Biochemist: What are the two sequences?

Structural biologist: The target is an N-acetyltransferase domain-containing protein from Pseudomonadota, possibly just one domain of it: MSDIERHVSDTKGRYVLTRDGVEAELTYSIMSPQRIIADHTGVPDALRGSGAGRELVERLVADARAEGVTIIALCPFVRAQASRHPEWADVFS

The starting binder is a nanobody, numbered sequentially rather than by an antibody scheme: EVQLVESGGGLVQPGGSLRLSCVGSGRLFSNYDLGWYRQAPGQEPEFLARIFSDGDTFYADSVKGRFTISRDLAKSTVYLQMDYLKPEDTAVYYCNADWTRSLKSAWGQGTQVTVSS

In silico complex, binder last:
Amino acid sequence: MSDIERHVSDTKGRYVLTRDGVEAELTYSIMSPQRIIADHTGVPDALRGSGAGRELVERLVADARAEGVTIIALCPFVRAQASRHPEWADVFS
Amino acid sequence: EVQLVESGGGLVQPGGSLRLSCVGSGRLFSNYDLGWYRQAPGQEPEFLARIFSDGDTFYADSVKGRFTISRDLAKSTVYLQMDYLKPEDTAVYYCNADWTRSLKSAWGQGTQVTVSS
């Protein structure tokens, strides 16, 4: 179980992964209850190569599946992760 | 807190254009994701466009090619240029601002756009 927190407002959501006191994040914009735009991924240098960014995308995908939400991969990192994972095609548009 | 005021709505004929403005008070927009939504009576709110703090933009398919979002950071203003308007575009239009590092958001009170012959 990863230490990822999810926070949601009317128009935006944010995932925060904390590892060794350092935070990585993934944010998305809410188009509708069924459609979101993954717009930003921020991984500090201290966490580069640790898999933090991939873990954030994995949690986003899991939540999107559970909630019937489709993801638009605007963020270049998320887009790259989606193209490496054809098994996620059902949640990406 | 940023406060948002929309203007520029009104009555327009099909095929016409309008430019909506949304002025923010108290803060520079450079740290905000800014967007436009609309809601027609009896319908769910609809996302239209967003301009992110880095200047990148995204549009809903329903308005892509007809609507353009832009901003003037010096004036704390976000715009929605709406061209080739259709009766289906009739709605109250709302601007929205989200802080990029916080989930605090602000909404305007809305401006009515009516497209009818």
């Amino acid at each position: 179980m990863s230490d990822i927190e999810r926070h949601v407002s009317d128009t935006k959501g944010r995932y925060v992964l904390t590892r060794d006191g350092v935070e990585a994040e993934l944010t998305y914009s809410i188009m509708s209850p069924q459609r979101i735009i993954a717009d930003h991924t921020g991984v500090p240098d201290a966490l580069r190569g640790s898999g933090a960014g991939r873990e954030l995308v994995e949690r986003l995908v899991a939540d999107a599946r559970a909630e019937g939400v489709t993801i638009i991969a605007l963020c270049p990192f998320v887009r790259a992760q989606a193209s490496r994972h054809p098994e996620w095609a059902d949640v990406f548009s | 807190e940023v406060q948002l005021v929309e203007s520029g709505g009104g009555l327009v004929q099909p095929g016409g254009s309008l430019r909506l403005s949304c002025v923010g008070s108290g803060r520079l927009f450079s740290n905000y994701d800014l967007g436009w939504y609309r809601q027609a009576p009896g319908q769910e709110p609809e996302f239209l466009a967003r301009i992110f703090s880095d200047g990148d933009t995204f549009y809903a398919d329903s308005v892509k090619g007809r609507f353009t979002i832009s901003r003037d950071l010096a004036k704390s203003t976000v715009y929605l240029q709406m061209d080739y308007l259709k009766p289906e575009d009739t709605a109250v239009y709302y601007c929205n601002a989200d802080w990029t590092r916080s989930l605090k958001s602000a909404w305007g009170q809305g401006t009515q756009v009516t497209v009818s012959s």

All structures and binding effects here are predictions, with no binder made or assayed.

Biochemist: Where is the site?

Structural biologist: Mostly on strands. It includes target H7 through R14, with a loop at S9 to T11, then S29 to M31, I37, D39, I72 and the loop residue L74. The nanobody uses all three CDRs plus framework residues Y37, F47 and W107. Each mutant is compared with the reference, the best design so far.

Biochemist: Start with F52L/F58I in CDR2. Binder F52 rests on target D39 and L74, and F58 on M31, I37 and I72.

Structural biologist: Predicted affinity decreases sharply, and no reliable pose emerges. Both replacements are hydrophobic, but they may not cover this surface as flat rings do.

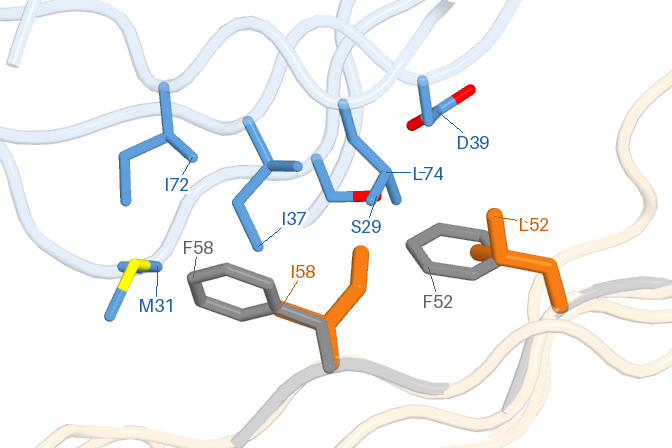
F52L/F58I overlaid on the reference pose near target M31, I37, D39 and L74, with old side chains gray, new ones orange and target residues blue. Only one of the repeated predictions is pictured each time, with dashes for its possible hydrogen bonds; the text follows the consensus of the predictions, so the two can differ.

Biochemist: What about F52R/L103F? F52 has those same partners, while L103 in CDR3 lies across target H7, V8, K12, G13 and R14.

Structural biologist: It ranks lower, with its placement uncertain. Arginine could in principle pair with D39, but it may suit L74 poorly, or the ring at 103 may be too bulky.

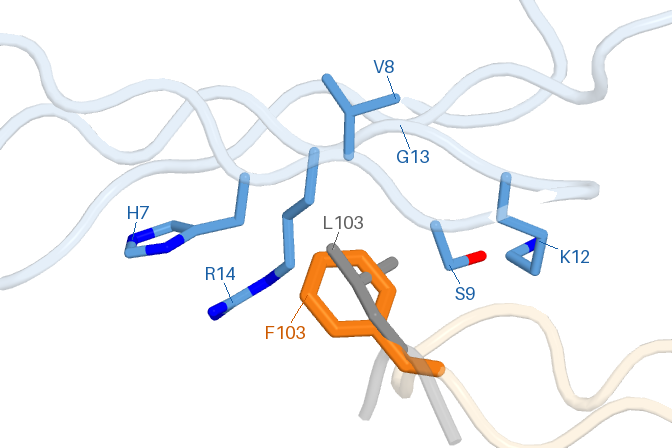
L103F beside target H7, V8, K12, G13 and R14.

Biochemist: And D98Y/R101S in CDR3? D98 hydrogen-bonds to target T11 and touches K12, and R101 forms a salt bridge with E25.

Structural biologist: That is computed to be strongly unfavorable, and the pose is unresolved. Serine cannot keep the salt bridge, and tyrosine may crowd the target loop.

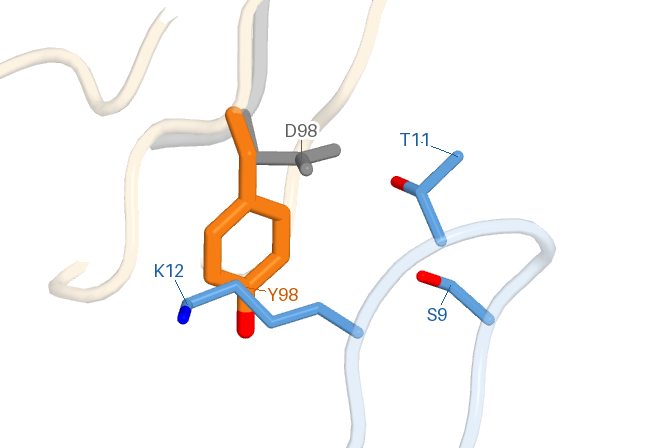
D98Y overlaid on the reference pose, near target S9, T11 and K12.

Biochemist: D33L/D98T changes D98 along with D33 in CDR1, which pairs with target K12 but also sits near the like-charged D39.

Structural biologist: The mutant ranks far lower and has no dependable pose. Losing both acids around K12 probably costs more than any relief from repulsion by D39.

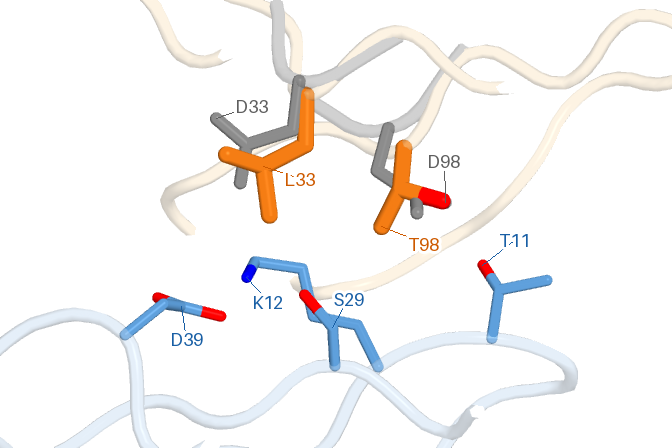
D33L/D98T overlaid on the reference pose, near target T11, K12 and D39.

Biochemist: How does F58L/N96D fare? F58 covers target M31, I37 and I72, and N96 in CDR3 rests against T11.

Structural biologist: Predicted affinity decreases steeply, leaving the geometry in doubt. Leucine may underfill the hydrophobic patch, and a charge at 96 could be costly to bury.

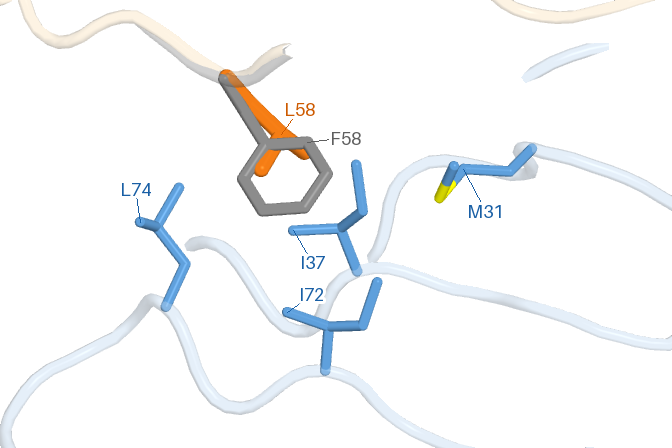
F58L overlaid on the reference pose, near target M31, I37, I72 and L74.

Biochemist: Consider D56G/L103R. D56 in CDR2 has no consistent partner, and L103 lies on the target strands around V8 and G13.

Structural biologist: This one ranks lower, without a settled pose. A long cation may fit poorly near target K12 and R14, though glycine could also loosen CDR2.

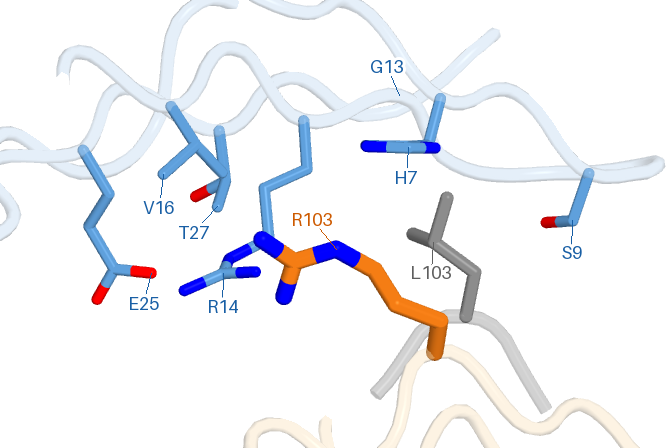
L103R overlaid on the reference pose, near target H7, G13, R14 and E25.

Biochemist: D33E/R50Q alters the partner of target K12, along with the CDR2 arginine that leans on S29.

Structural biologist: The pair is computed to be very unfavorable, and no convincing complex forms. Glutamate keeps the charge, so its extra reach may matter, or position 50 may need a basic side chain.

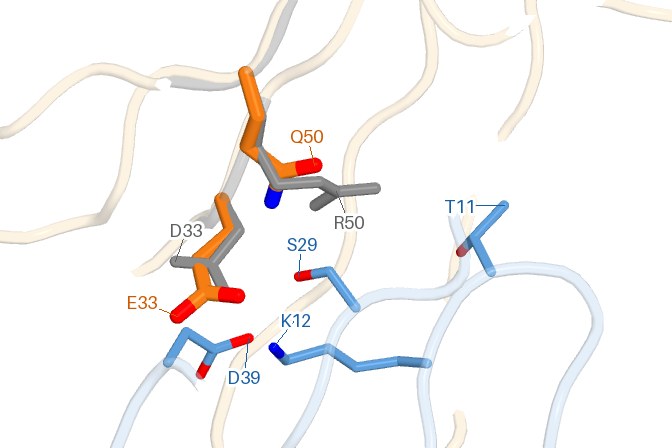
D33E/R50Q overlaid on the reference pose, near target K12, S29 and D39.

Biochemist: What happens with N96I/L103V? N96 touches target T11, and L103 spans H7, V8 and K12 to R14.

Structural biologist: Predicted affinity increases greatly, making this the reference. I96 stays on T11. V103 leaves R14 but adds packing and a backbone hydrogen bond at S9. Binder W99 and T100 gain backbone hydrogen bonds with target K12, and R101 with R14. Perhaps the shorter valine lets CDR3 settle closer while isoleucine suits the methyl of T11, but their contributions cannot be separated.

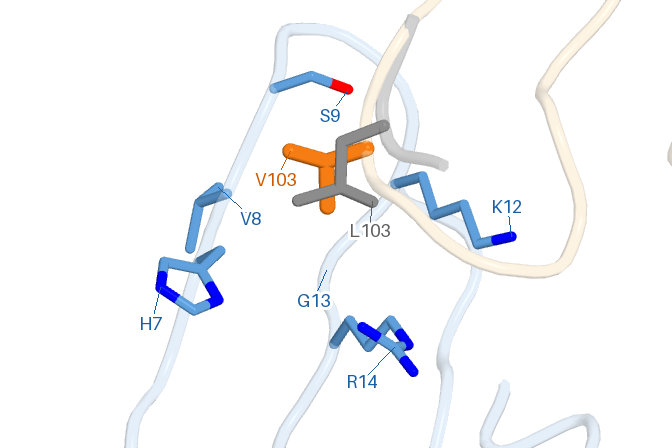
L103V among target H7, V8, S9, K12, G13 and R14.

Biochemist: On that background, take F52K/F58W. F52 still meets target D39 and L74, and F58 now reaches L74 as well as M31, I37 and I72.

Structural biologist: It ranks much lower, with no trustworthy pose. Every mutant replacing either phenylalanine has fallen behind, which suggests ring shape and size matter, although none is changed alone.

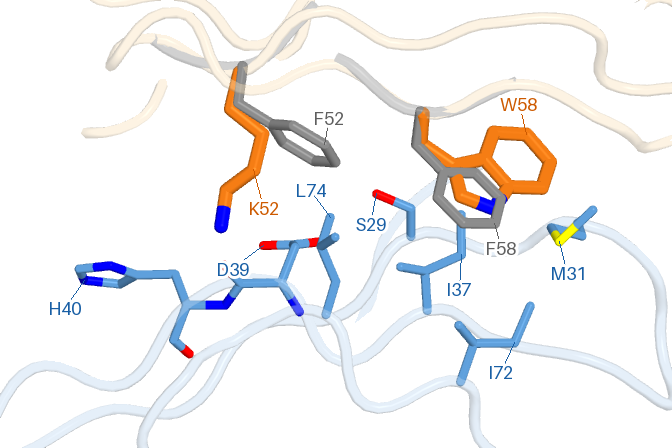
F52K/F58W overlaid on the reference pose, near target M31, I37, D39, I72 and L74.

Biochemist: And R101D/V103Q? R101 pairs with target E25 and makes a backbone hydrogen bond with the like-charged R14. V103 nestles against H7 to S9, K12 and G13.

Structural biologist: Predicted affinity decreases substantially, and the placement is unclear. Aspartate might complement R14 but could repel E25, while glutamine brings a longer, polar group into a close fit.

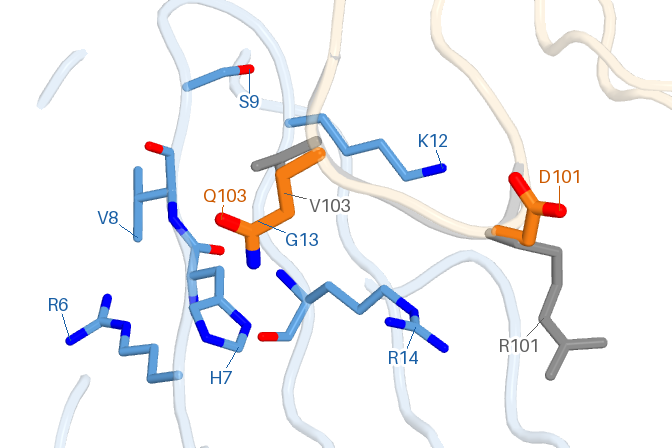
R101D/V103Q overlaid on the reference pose, near target H7, S9, K12 and R14.

Biochemist: What of D33P/S105V? D33 bridges to target K12, and S105 in CDR3 hydrogen-bonds to S9 and T11.

Structural biologist: It is computed to be highly unfavorable, with no firm pose. Valine lacks the hydroxyl, and proline removes the charge while constraining the backbone. Either could be responsible.

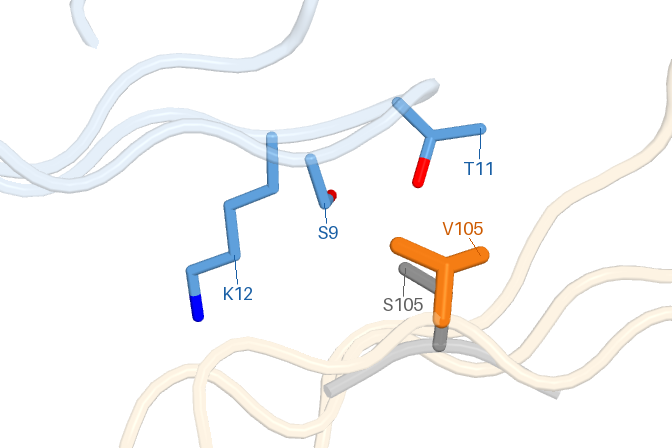
S105V overlaid on the reference pose, near target S9, T11 and K12.

Biochemist: R50K/S105T changes that same serine, plus R50, which touches and hydrogen-bonds to target S29.

Structural biologist: This ranks higher and becomes the reference. Both new residues keep their hydrogen bonds, and T105 adds packing on T11, plausibly through its methyl group. Binder V103 picks up R14 but loses K12, I96 slips off T11, and the D33 salt bridge drops out, so the contacts only partly explain the gain.

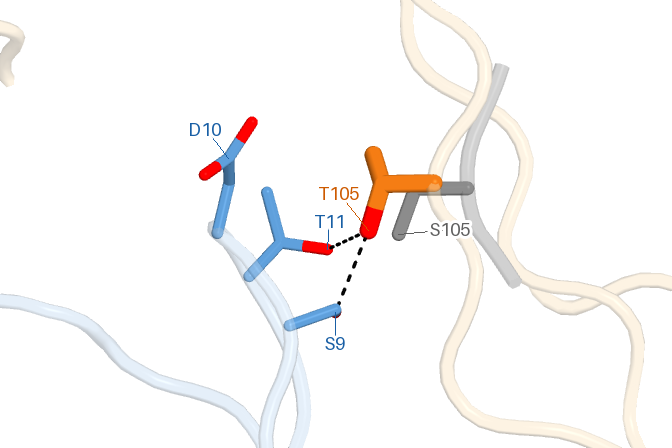
S105T beside target S9, D10 and T11.

Biochemist: How about T100D/K104Y in CDR3? T100 only grazes target K12, and K104 has no lasting contact.

Structural biologist: The mutant ranks far lower, and its pose is unreliable. The old contacts offer little explanation; an effect on the shape of CDR3 is one possibility.

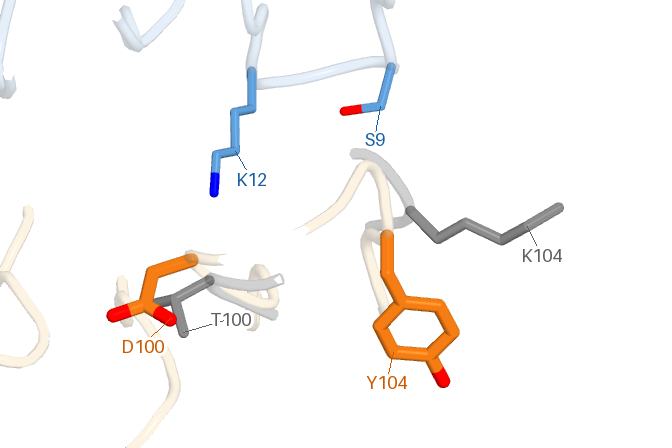
T100D/K104Y overlaid on the reference pose, near target S9 and K12.

Biochemist: D56S/T57W alters two CDR2 residues, neither in steady contact with the target.

Structural biologist: Predicted affinity increases, and both edits are carried forward. S56 and W57 merely brush target L74, too lightly to account clearly for the result.

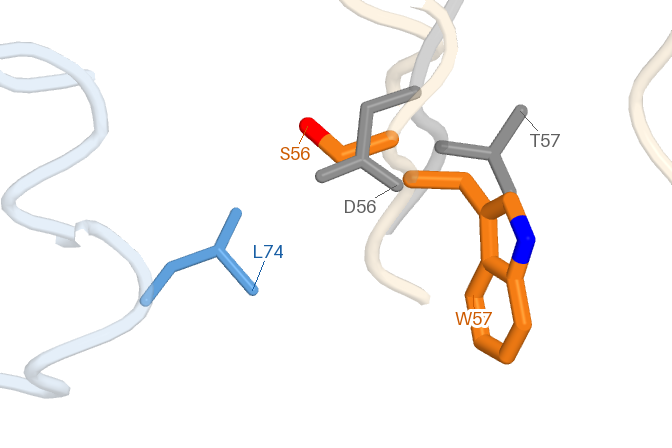
D56S/T57W near target L74.

Biochemist: What does R101K/S102R do? By now R101 just skims target R14, and S102 has a backbone hydrogen bond with K12.

Structural biologist: It is computed to be favorable and takes over as the reference. K101 still skims R14, and R102 has no stable partner. Binder D33 regains its salt bridge with K12, and T105 packs against D10. However, K50 nears the like-charged K12, the backbone bonds of W99 and V103 disappear, and V103 leaves G13. Any benefit seems indirect, perhaps from a reseated CDR3.

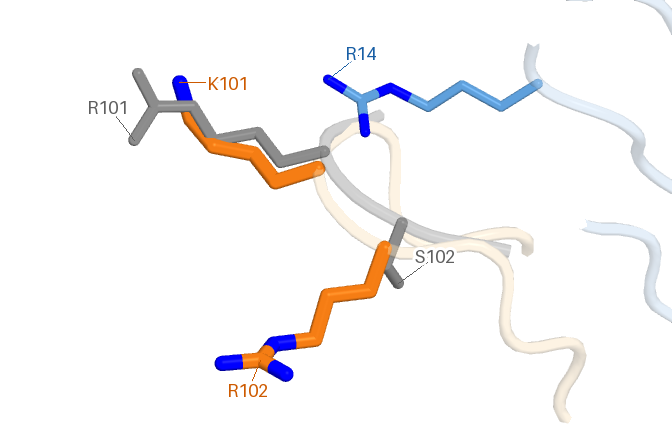
R101K/S102R near target R14.

Biochemist: Then K50R/D98N? K50 hydrogen-bonds to target S29, close to K12, while D98 bonds to T11 and touches K12.

Structural biologist: Predicted affinity decreases markedly, with no credible pose. Earlier references carry arginine at 50, so I suspect the lost charge at 98 more, though this mutant does not isolate it.

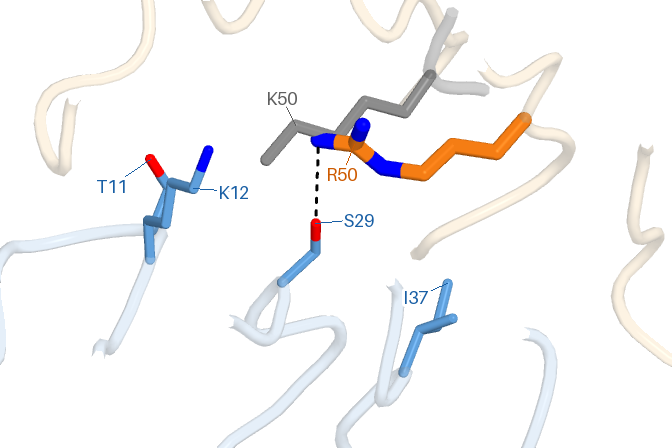
K50R near target T11, K12, S29 and I37.

Biochemist: K101R/V103L restores two starting residues. K101 lightly touches target R14, and V103 sits on H7, V8, S9 and R14.

Structural biologist: It ranks lower. R101 also just grazes R14, and L103 trades S9 for K12 and G13. Binder T105 loses its hydrogen bond to the T11 backbone, and F58 loses L74. Leucine may shift the nanobody slightly, consistent with valine being the better fit, but 101 changes too.

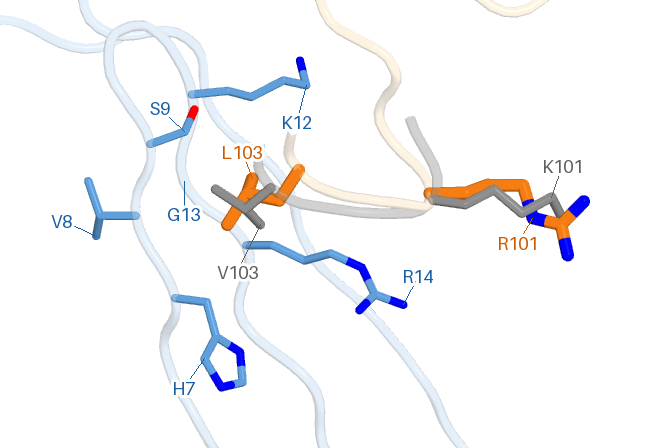
K101R/V103L among target H7, V8, S9, K12, G13 and R14.

Biochemist: And D33Q/D98G? D33 pairs with target K12 near D39, and D98 contacts T11 and K12.

Structural biologist: That is computed to be strongly unfavorable, and the pose is undetermined. As with D33L/D98T, both acids flanking K12 are gone, the likeliest cause.

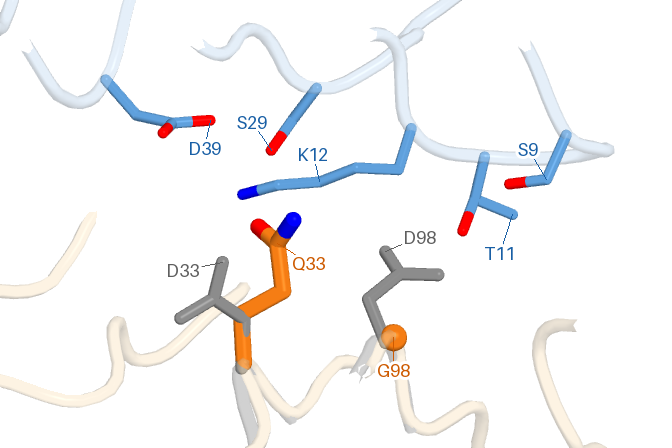
D33Q/D98G overlaid on the reference pose, near target T11, K12 and D39.

Biochemist: Which design is best overall?

Structural biologist: The one carrying R50K/D56S/T57W/N96I/R101K/S102R/L103V/S105T. It ranks far higher than the start, and its interface is predicted with confidence: EVQLVESGGGLVQPGGSLRLSCVGSGRLFSNYDLGWYRQAPGQEPEFLAKIFSDGSWFYADSVKGRFTISRDLAKSTVYLQMDYLKPEDTAVYYCIADWTKRVKTAWGQGTQVTVSS

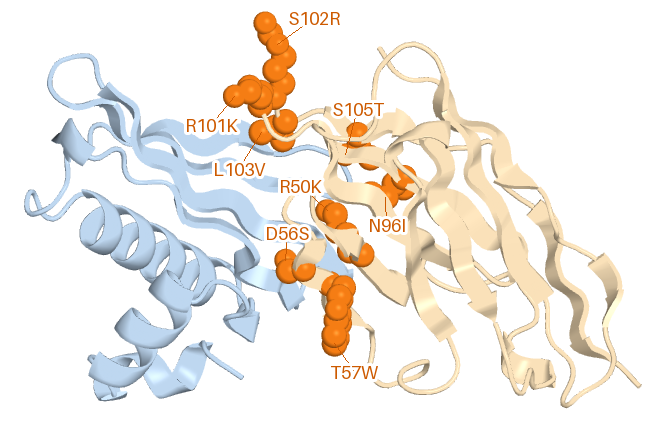
The final complex, with the target pale blue, the binder pale orange and side chains that differ from the start as orange spheres.

Biochemist: So what does this target want from a binder?

Structural biologist: The predictions favor phenylalanines at binder 47 and 58 over target M31 and I37, with F58 extending to I72 and L74, and another at 52 against D39 and L74. They favor aspartates at 33 and 98 around target K12, and lysine at 50 hydrogen-bonding to S29.

Along target H7 to T11, they favor beta-branched side chains: I96 on T11, V103 on H7 to S9, and T105, whose hydroxyl can bond with S9 and T11. Framework Y37 and W107, never varied, also hold T11.

The things to avoid appear to be replacing F52, F58, D33 or D98, putting longer or bulkier residues at 103, and dropping the hydroxyl at 105. Even positions with little contact, such as 100 and 104, are not necessarily free to change. Since the edits all come in pairs, each single-position preference remains an inference.